The target is a phage tail assembly protein.

Target sequence: MMADTVDFRLDYPVEFKGEKIEVLSFRRRKARDLVAMDAVKGDMAKTMAMYASMCGRPLPVIEDMDADDFERMVEATLPLMGKAAAVAAAVAERQAKEPASP

Starting binder: SKKEIKRLEEYLEALEKARKETKKEAKEQAEELEEEVEAMPEGEERDKAEKEVAYAVYLIGQGAFNIVHAIKVAKSRTRRKLAKAKAQ

A model of the two together, with the target as the first chain:
């Protein structure tokens, strides 16, 4: 079973219009998230717009993230991006949960 | 440790496989849609289908690009962890 949502906690919260945002809640990528990329130019800006759409936050929230948080978020949301990406993420998760390895 | 190095190397391998499969699936999806339109007789219906397919192919490409980018970020992070583990 593939993950339907990812709750991602920021190490460095983002303030937006007086709200301190500490957690971003992402859902599986939909076609409208891809369409959201048309509102901006540039590969990175388009990528940020997609993540903003996936978590229901305005683009500036994603743009103001700490760079390390952004990288962590990109990896954490990999299972939400498509079947092939979810398979790779499952490999990492399975190995981290091996109980008898130590 | 040797166990951590093996785990990270297995993850890198899985990520590379996912990258290749993502590109392959996107290309196959786009080609299938384009072939369906090319099989239609010329006319108004085909012209409409061509426009719809062009946008779908564009979205498929953008979607694949995002996945490939995410995989590259994950690989970069994993390589940094691997370098640290090997330096012990």
């Amino acid at each position: 079973m593939m993950a339907d949502t990812v709750d991602f906690r920021l190490d460095y919260p983002v303030e937006f219009k007086g709200e301190k945002i500490e957690v971003l809640s992402f859902r599986r990528r939909k076609a409208r998230d891809l369409v959201a990329m048309d509102a901006v130019k540039g590969d990175m800006a388009k990528t940020m717009a997609m993540y903003a759409s996936m978590c229901g936050r305005p683009l500036p929230v994603i743009e103001d993230m700490d760079a390390d948080d952004f990288e962590r978020m990109v990896e954490a949301t990999l299972p939400l991006m498509g079947k092939a990406a979810a398979v790779a993420a499952a490999v990492a998760e399975r190995q981290a949960k091996e109980p008898a390895s130590p | 440790s040797k166990k951590e190095i093996k785990r990270l190397e297995e993850y890198l391998e899985a990520l590379e496989k996912a990258r290749k499969e993502t590109k392959k699936e996107a290309k196959e999806q786009a080609e299938e849609l384009e072939e369906e339109v090319e099989a239609m007789p010329e006319g108004e219906e085909r012209d409409k289908a061509e426009k719809e397919v062009a946008y779908a192919v564009y979205l498929i490409g953008q979607g694949a690009f995002n996945i490939v980018h995410a995989i590259k970020v994950a690989k970069s992070r994993t390589r940094r962890k691997l370098a640290k583990a090997k330096a012990q």

Every structure and binding outcome here was computed, not measured.

## Step 1: E10H and A74R

In the starting binder, Glu10 on helix 1 hydrogen-bonded to target Gln95, and Ala74 on helix 2 rested against target Glu75. For the E10H/A74R variant, predicted affinity fell sharply, so the starting design stayed the parent. No reliable pose emerged to show which swap was responsible.

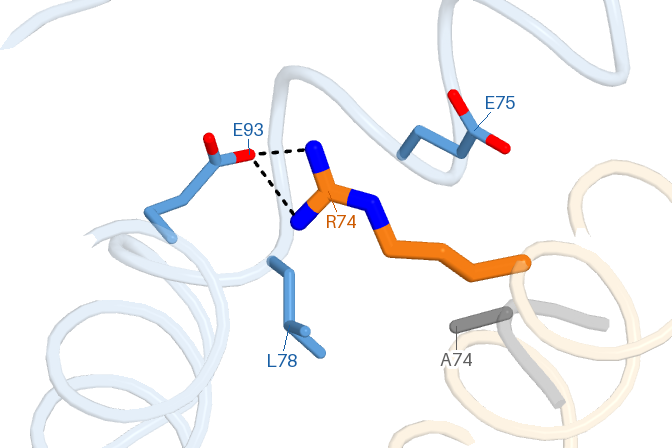
A74R near target Glu75 and Leu78, with the old side chain gray, the new one orange and target residues blue. The close-ups each come from a single predicted structure, whose polar contacts are dashed; the text counts only contacts that most of the models share.

## Step 2: N66D and I71E

On helix 2, binder Asn66 lay against target Met37 and Met50 and hydrogen-bonded to Thr47, while binder Ile71 grazed target Leu78. The pair seemed to hurt predicted binding badly, and the variant could not be placed with confidence. Burying carboxylates beside greasy side chains was probably costly.

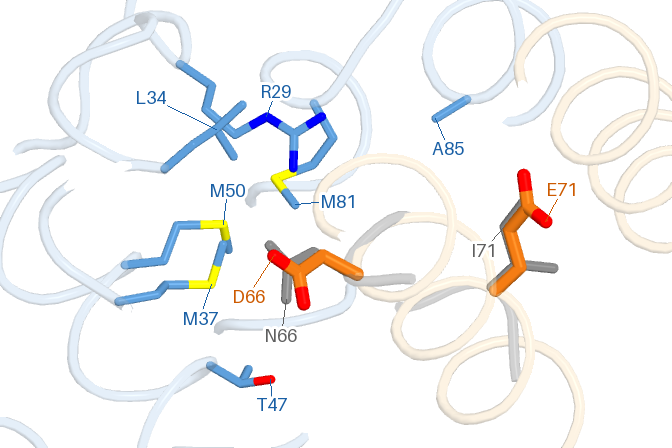
N66D and I71E laid onto the parent's pose, near target Met37, Thr47, Met50 and Met81.

## Step 3: R7Y and L59F

Binder Arg7 touched target Gln95, and binder Leu59 sat on target Leu34 and Val35. These swaps weakened predicted affinity. Tyr7 added contacts with target Val91 and Ala92, and Phe59 kept leucine's partners, so the contacts do not explain the loss.

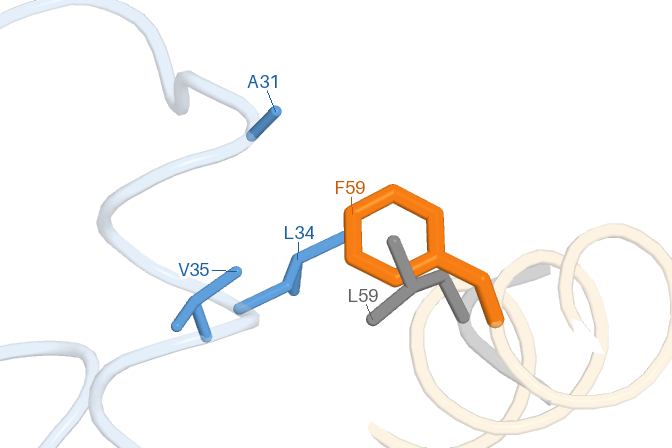
L59F beside target Ala31, Leu34 and Val35.

## Step 4: E10L and L15K

Both swaps were on helix 1, where Glu10 bonded to target Gln95 and Leu15 brushed target Leu78 and Ala88. I'd call this pair a heavy loser for predicted binding. There was no trustworthy pose, but removing a hydrogen bond and putting a charge in nonpolar surroundings could both have contributed.

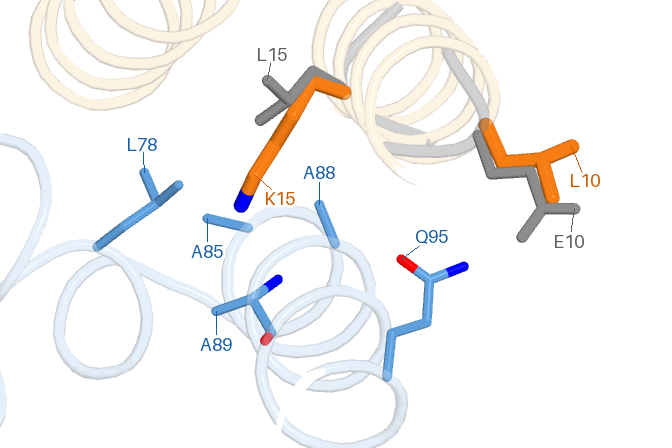
E10L and L15K laid onto the parent's pose, near target Leu78, Ala88 and Gln95.

## Step 5: V73K and A74H

Binder Val73 leaned on target Glu71 and Val74, and its neighbour Ala74 on target Glu75. Against the parent, computed affinity was far lower, with no dependable pose. Despite its glutamates, this patch may prefer nonpolar partners at these positions.

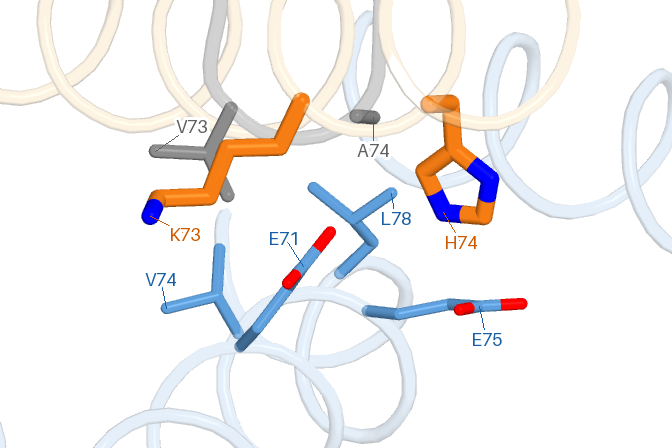
A74H and V73K beside target Glu71, Val74, Glu75 and Leu78.

## Step 6: Y11F and L59P

Binder Tyr11 hydrogen-bonded to target Glu75 and touched Ala92, while binder Leu59 covered target Leu34 and Val35. With both swapped, predicted affinity fell. Phe11 kept its neighbours but lacked the bonding hydroxyl. Pro59 only skimmed target Leu34 and may have distorted helix 2, which also lost contacts farther along.

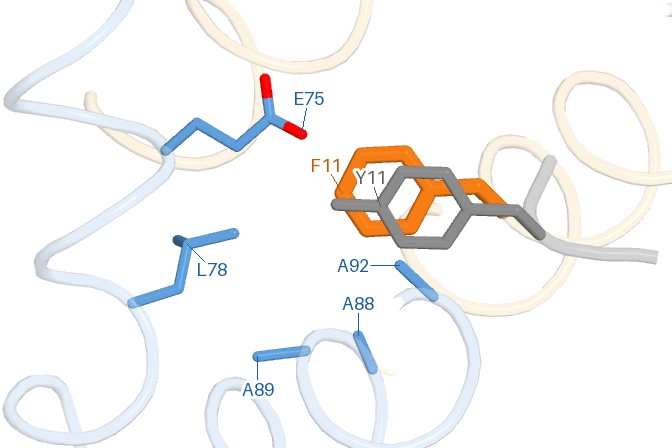
Y11F near target Glu75, Leu78 and Ala92.

## Step 7: L59Y and F65Y

Tyrosines replaced binder Leu59, on target Leu34 and Val35, and binder Phe65, against target Asp43. The change seemed to hurt modelled binding. Both rings kept the old contacts, and Tyr59 added a hydrogen bond to target Asp38, leaving the decline unexplained.

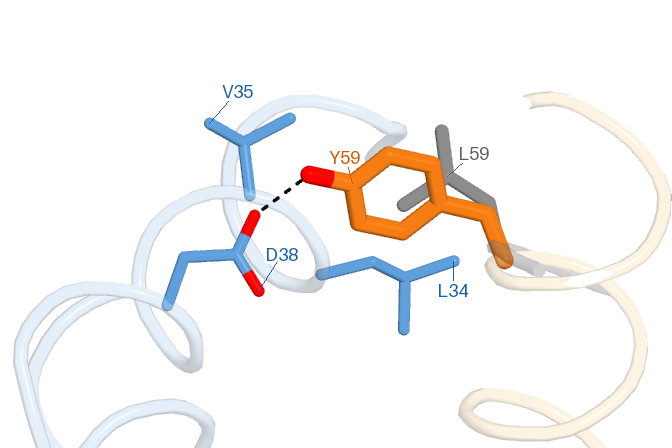
L59Y beside target Leu34, Val35 and Asp38.

## Step 8: G63Y and V73K

The backbone of binder Gly63 hydrogen-bonded to target Arg29, and binder Val73 met target Glu71 and Val74. These swaps greatly weakened predicted affinity and left no convincing pose. There may be no room for a ring at position 63, although V73K also appeared in step 5 and could share the blame.

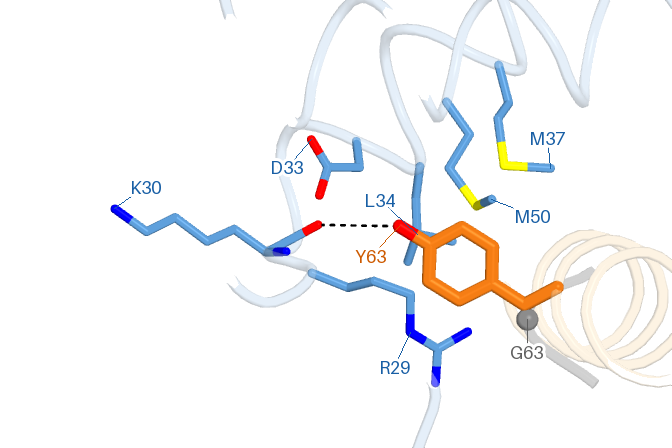
G63Y among target Arg29, Leu34, Met37 and Met50.

## Step 9: F65K and I67T

Binder Phe65 touched target Asp43, and binder Ile67 lay against target Arg29 and Met81. I'd call this pair a winner for predicted binding, and it became the parent. Lys65 formed a salt bridge with Asp43. Thr67 stayed against Met81 while hydrogen-bonding to its backbone and to Arg29. Both swaps plausibly satisfied polar groups that had faced hydrocarbon, though their contributions cannot be separated.

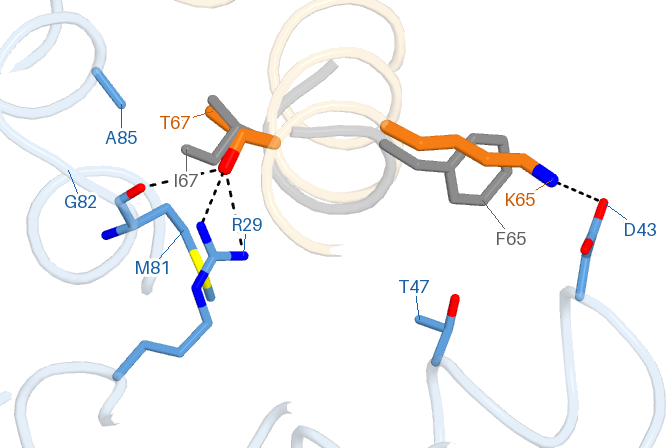
I67T and F65K with target Arg29, Asp43 and Met81.

## Step 10: A14V and T67A

Binder Ala14 nestled against target Ala88 and Val91, while Thr67 held its new bonds to target Arg29 and Met81. Relative to the parent, predicted affinity fell steeply. Ala67 still touched Met81 but lost both bonds, a likely cost. Val14 kept its partners, yet its bulk may have nudged helix 1, since binder Tyr11 lost its bond to target Glu75.

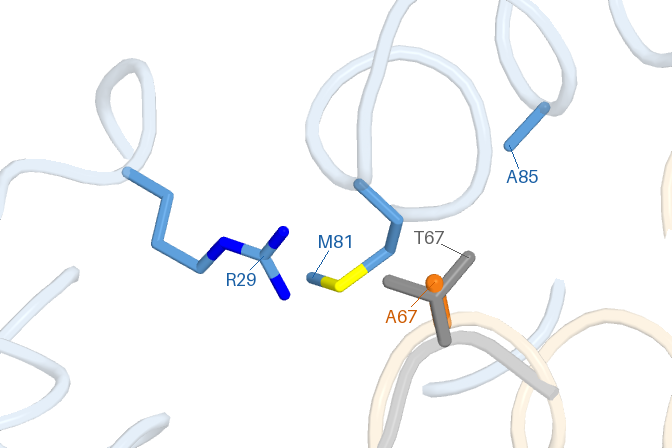
T67A near target Arg29, Met81 and Ala85.

## Step 11: N66A and H69Q

Binder Asn66 bonded to target Thr47 and touched Met50, whereas binder His69 had no consistent partner. Together the swaps seemed to help predicted binding, and both were carried forward. Ala66 fitted against target Met37 and Met50, and Gln69 reached target Met44 and Thr47. A methyl group may suit those methionines, with glutamine taking over at Thr47. Binder Lys65 meanwhile lost its salt bridge, and binder Arg77 gained one with target Asp68.

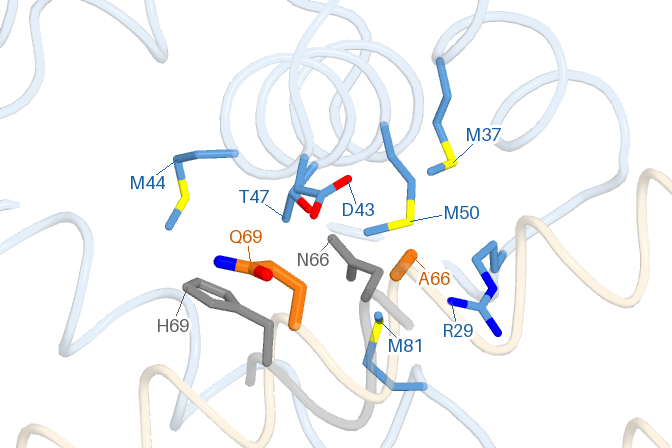
N66A and H69Q among target Met37, Met44, Thr47 and Met50.

## Step 12: K65F and A74L

Binder Lys65 now lacked a stable contact, and binder Ala74 still met target Glu75. These swaps improved predicted affinity, giving a new parent. The restored Phe65 lay against target Met37, Asp43 and Lys46, while Leu74 spanned target Val74, Glu75 and Leu78. Broader nonpolar packing at either site probably helped. Position 74 evidently had room for more than alanine, so size alone seems a poor explanation for the earlier arginine and histidine results.

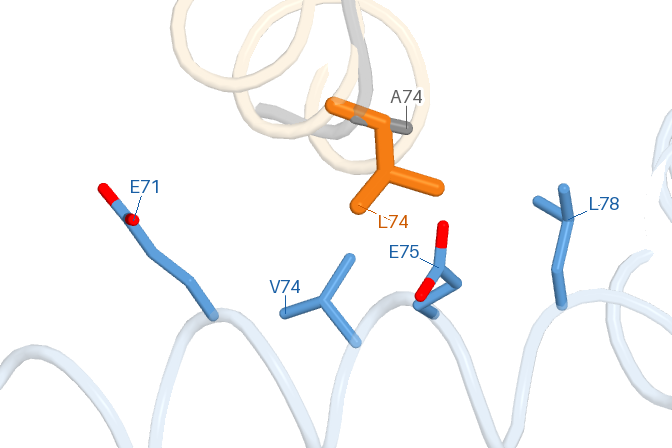
A74L beside target Val74, Glu75 and Leu78.

## Step 13: Y58E and V73S

Binder Tyr58 hydrogen-bonded to target Asp38, and binder Val73 contacted target Met44, Glu71 and Val74. Compared with the parent, the variant's computed affinity was lower. Glu58 put a negative charge beside Asp38, and Ser73 made no lasting contact, so repulsion and lost packing are both plausible causes.

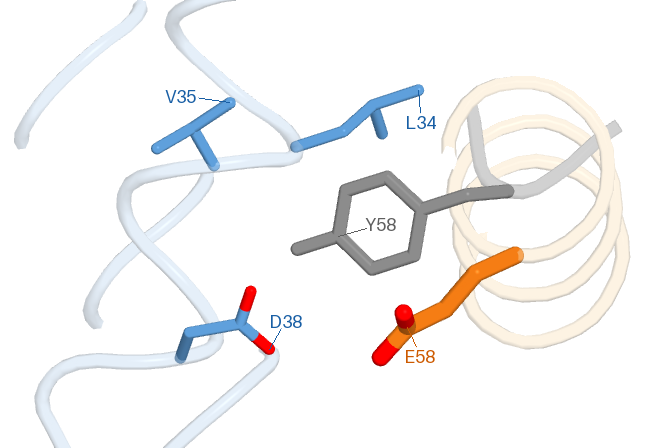
Y58E near target Leu34, Val35 and Asp38.

## Step 14: T67I and L74A

This step reverted binder Thr67, bonded to target Arg29 and Met81, and binder Leu74, seated on target Val74, Glu75 and Leu78. I'd call it a loser for predicted binding. Ile67 kept its neighbours without the hydrogen bonds, and Ala74 scarcely reached the target. That suggests at least one of the two earlier swaps mattered.

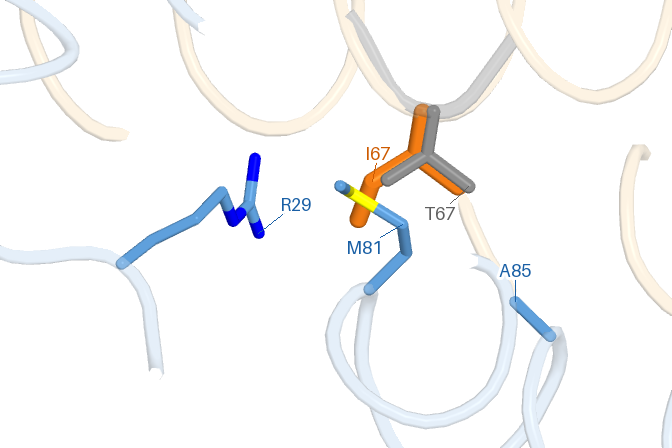
T67I near target Arg29, Met81 and Ala85.

## Step 15: A18Y and Q62W

Binder Ala18 sat against target Ala84, and binder Gln62 hydrogen-bonded to target Asp38 and the backbone of Leu34. Expected affinity was much lower than the parent's. Tyr18 met target Leu78 instead, and Trp62 traded the bonds for contact with target Met37 and Lys46. Binder Glu10, Tyr11 and Ala14 all lost packing, suggesting that the added bulk displaced helix 1.

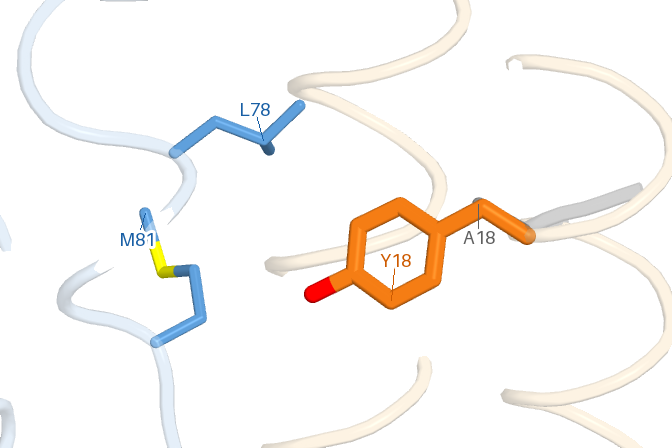
A18Y near target Leu78 and Met81, with the parent laid onto the new pose.

## Step 16: Y11R and L15M

Binder Tyr11 bonded to target Glu75 and touched Ala92, while binder Leu15 only grazed target Leu78 and Ala88. For this variant, predicted affinity dropped. Arg11 formed a salt bridge with Glu75 and Met15 settled on Ala88, but the ring's packing and other helix 1 contacts disappeared. The charge pair apparently could not compensate.

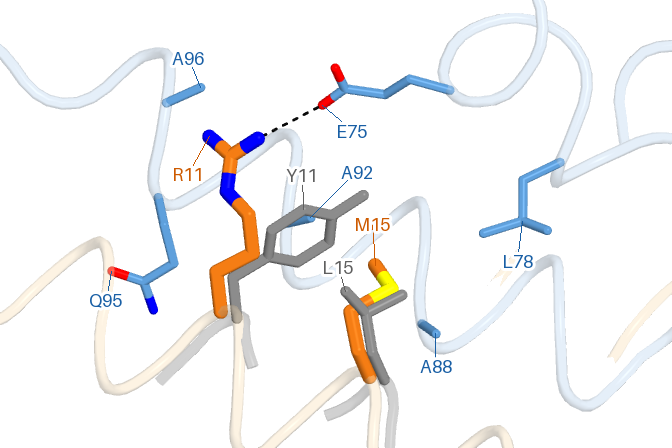
Y11R and L15M near target Glu75, Leu78, Ala88 and Ala92.

## Step 17: R7K and Q62R

Binder Arg7 bonded through its backbone to target Gln95, and binder Gln62 bonded to target Leu34 and Asp38. The pair seemed neutral for predicted binding, so the parent stayed. Lys7 kept Gln95 and added a salt bridge to target Glu98. Arg62 paired with Asp38 but left Leu34 and approached the positive target Lys46, so gains and costs may have cancelled.

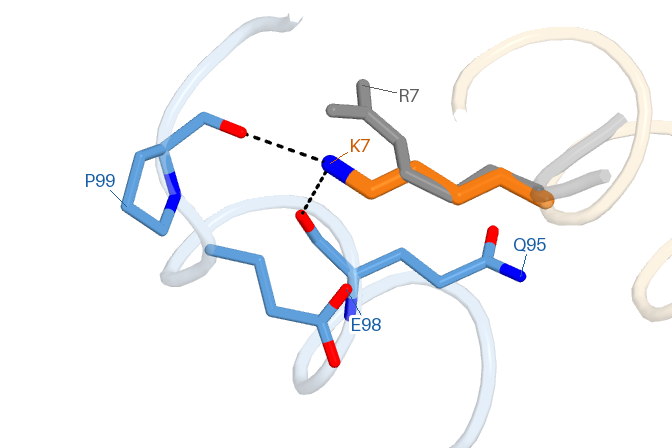
R7K beside target Gln95, Glu98 and Pro99.

## Step 18: F65H and A66M

Binder Phe65 covered target Met37, Asp43 and Lys46, and binder Ala66 faced target Met37 and Met50. These swaps weakened modelled affinity. His65 exchanged its packing for a hydrogen bond to Asp43. Met66 additionally reached target Lys46 and Thr47 but may have crowded the interface, since binder Leu59 and Gln62 lost contact with target Ala31 and Leu34, respectively.

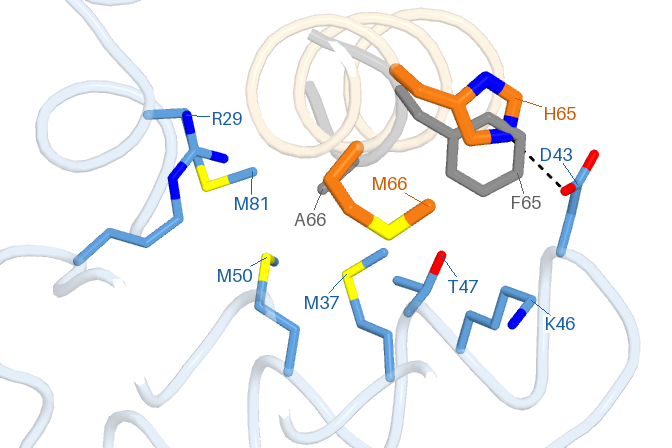
A66M and F65H among target Met37, Asp43, Lys46, Thr47 and Met50.

## Step 19: T67I and Q69F

Binder Thr67 bonded to target Arg29 and Met81, and binder Gln69 rested on target Asp43 and Thr47. I'd call this combination a loser for predicted binding. Phe69 kept those contacts and added target Met44, while Ile67 again gave up the hydrogen bonds. The missing hydroxyl is the likelier cause, though position 67 was never changed alone.

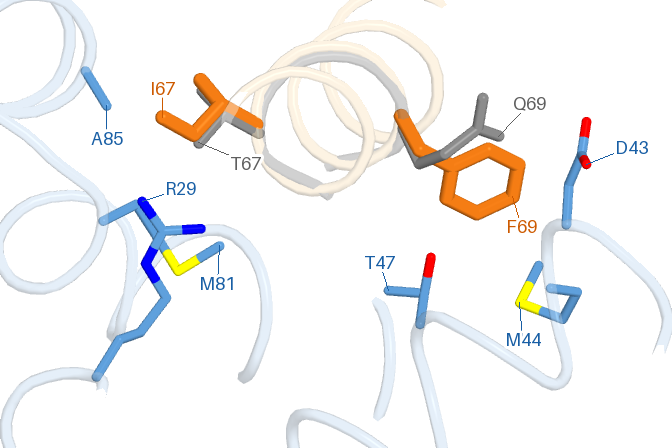
T67I and Q69F near target Arg29, Asp43, Met44, Thr47 and Met81.

## The final design and what the target wants

The best design came from step 12 and was predicted to bind far better than the start. It carried N66A, I67T, H69Q and A74L, with position 65 back at phenylalanine.

Final binder: SKKEIKRLEEYLEALEKARKETKKEAKEQAEELEEEVEAMPEGEERDKAEKEVAYAVYLIGQGAFATVQAIKVLKSRTRRKLAKAKAQ

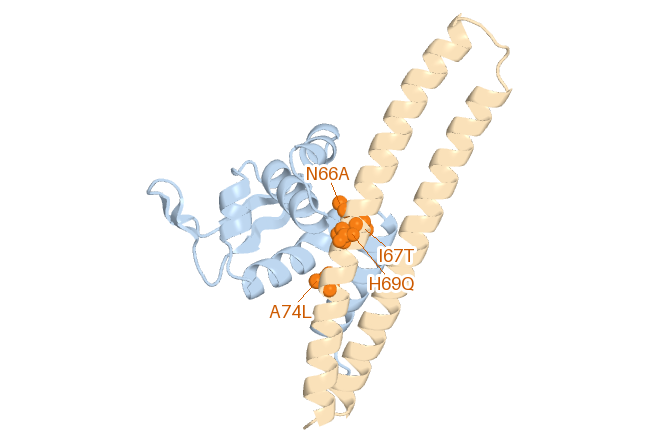
The final complex, with the target pale blue, the binder pale orange and side chains that differ from the start as orange spheres.

The predictions favor an interface carried mainly by binder helix 2, although paired swaps make each preference an inference. They favor glycine at 63 beside target Arg29, alanine at 66 against target Met37 and Met50, and threonine at 67 to bond with target Arg29 and the Met81 backbone. Around this compact centre, binder Leu59, Phe65, Val73 and Leu74 supply nonpolar packing, and Gln69 meets target Thr47. Hydrogen-bond donors at 58 and 62 suit target Asp38, while binder Arg77 and Arg80 complement the acidic patch at target Glu71 and Glu75.

On helix 1, they favor Tyr11 bonding to target Glu75, polar residues at 7 and 10 near target Gln95, and alanines at 14 and 18 against target Ala84, Ala88 and Val91. They disfavor extra bulk at 14, 18, 63 and 66, polar or charged residues at 73 and 74, acids at 58, 66 and 71, and proline within helix 2. Extra contacts or salt bridges alone did not reliably improve predicted binding.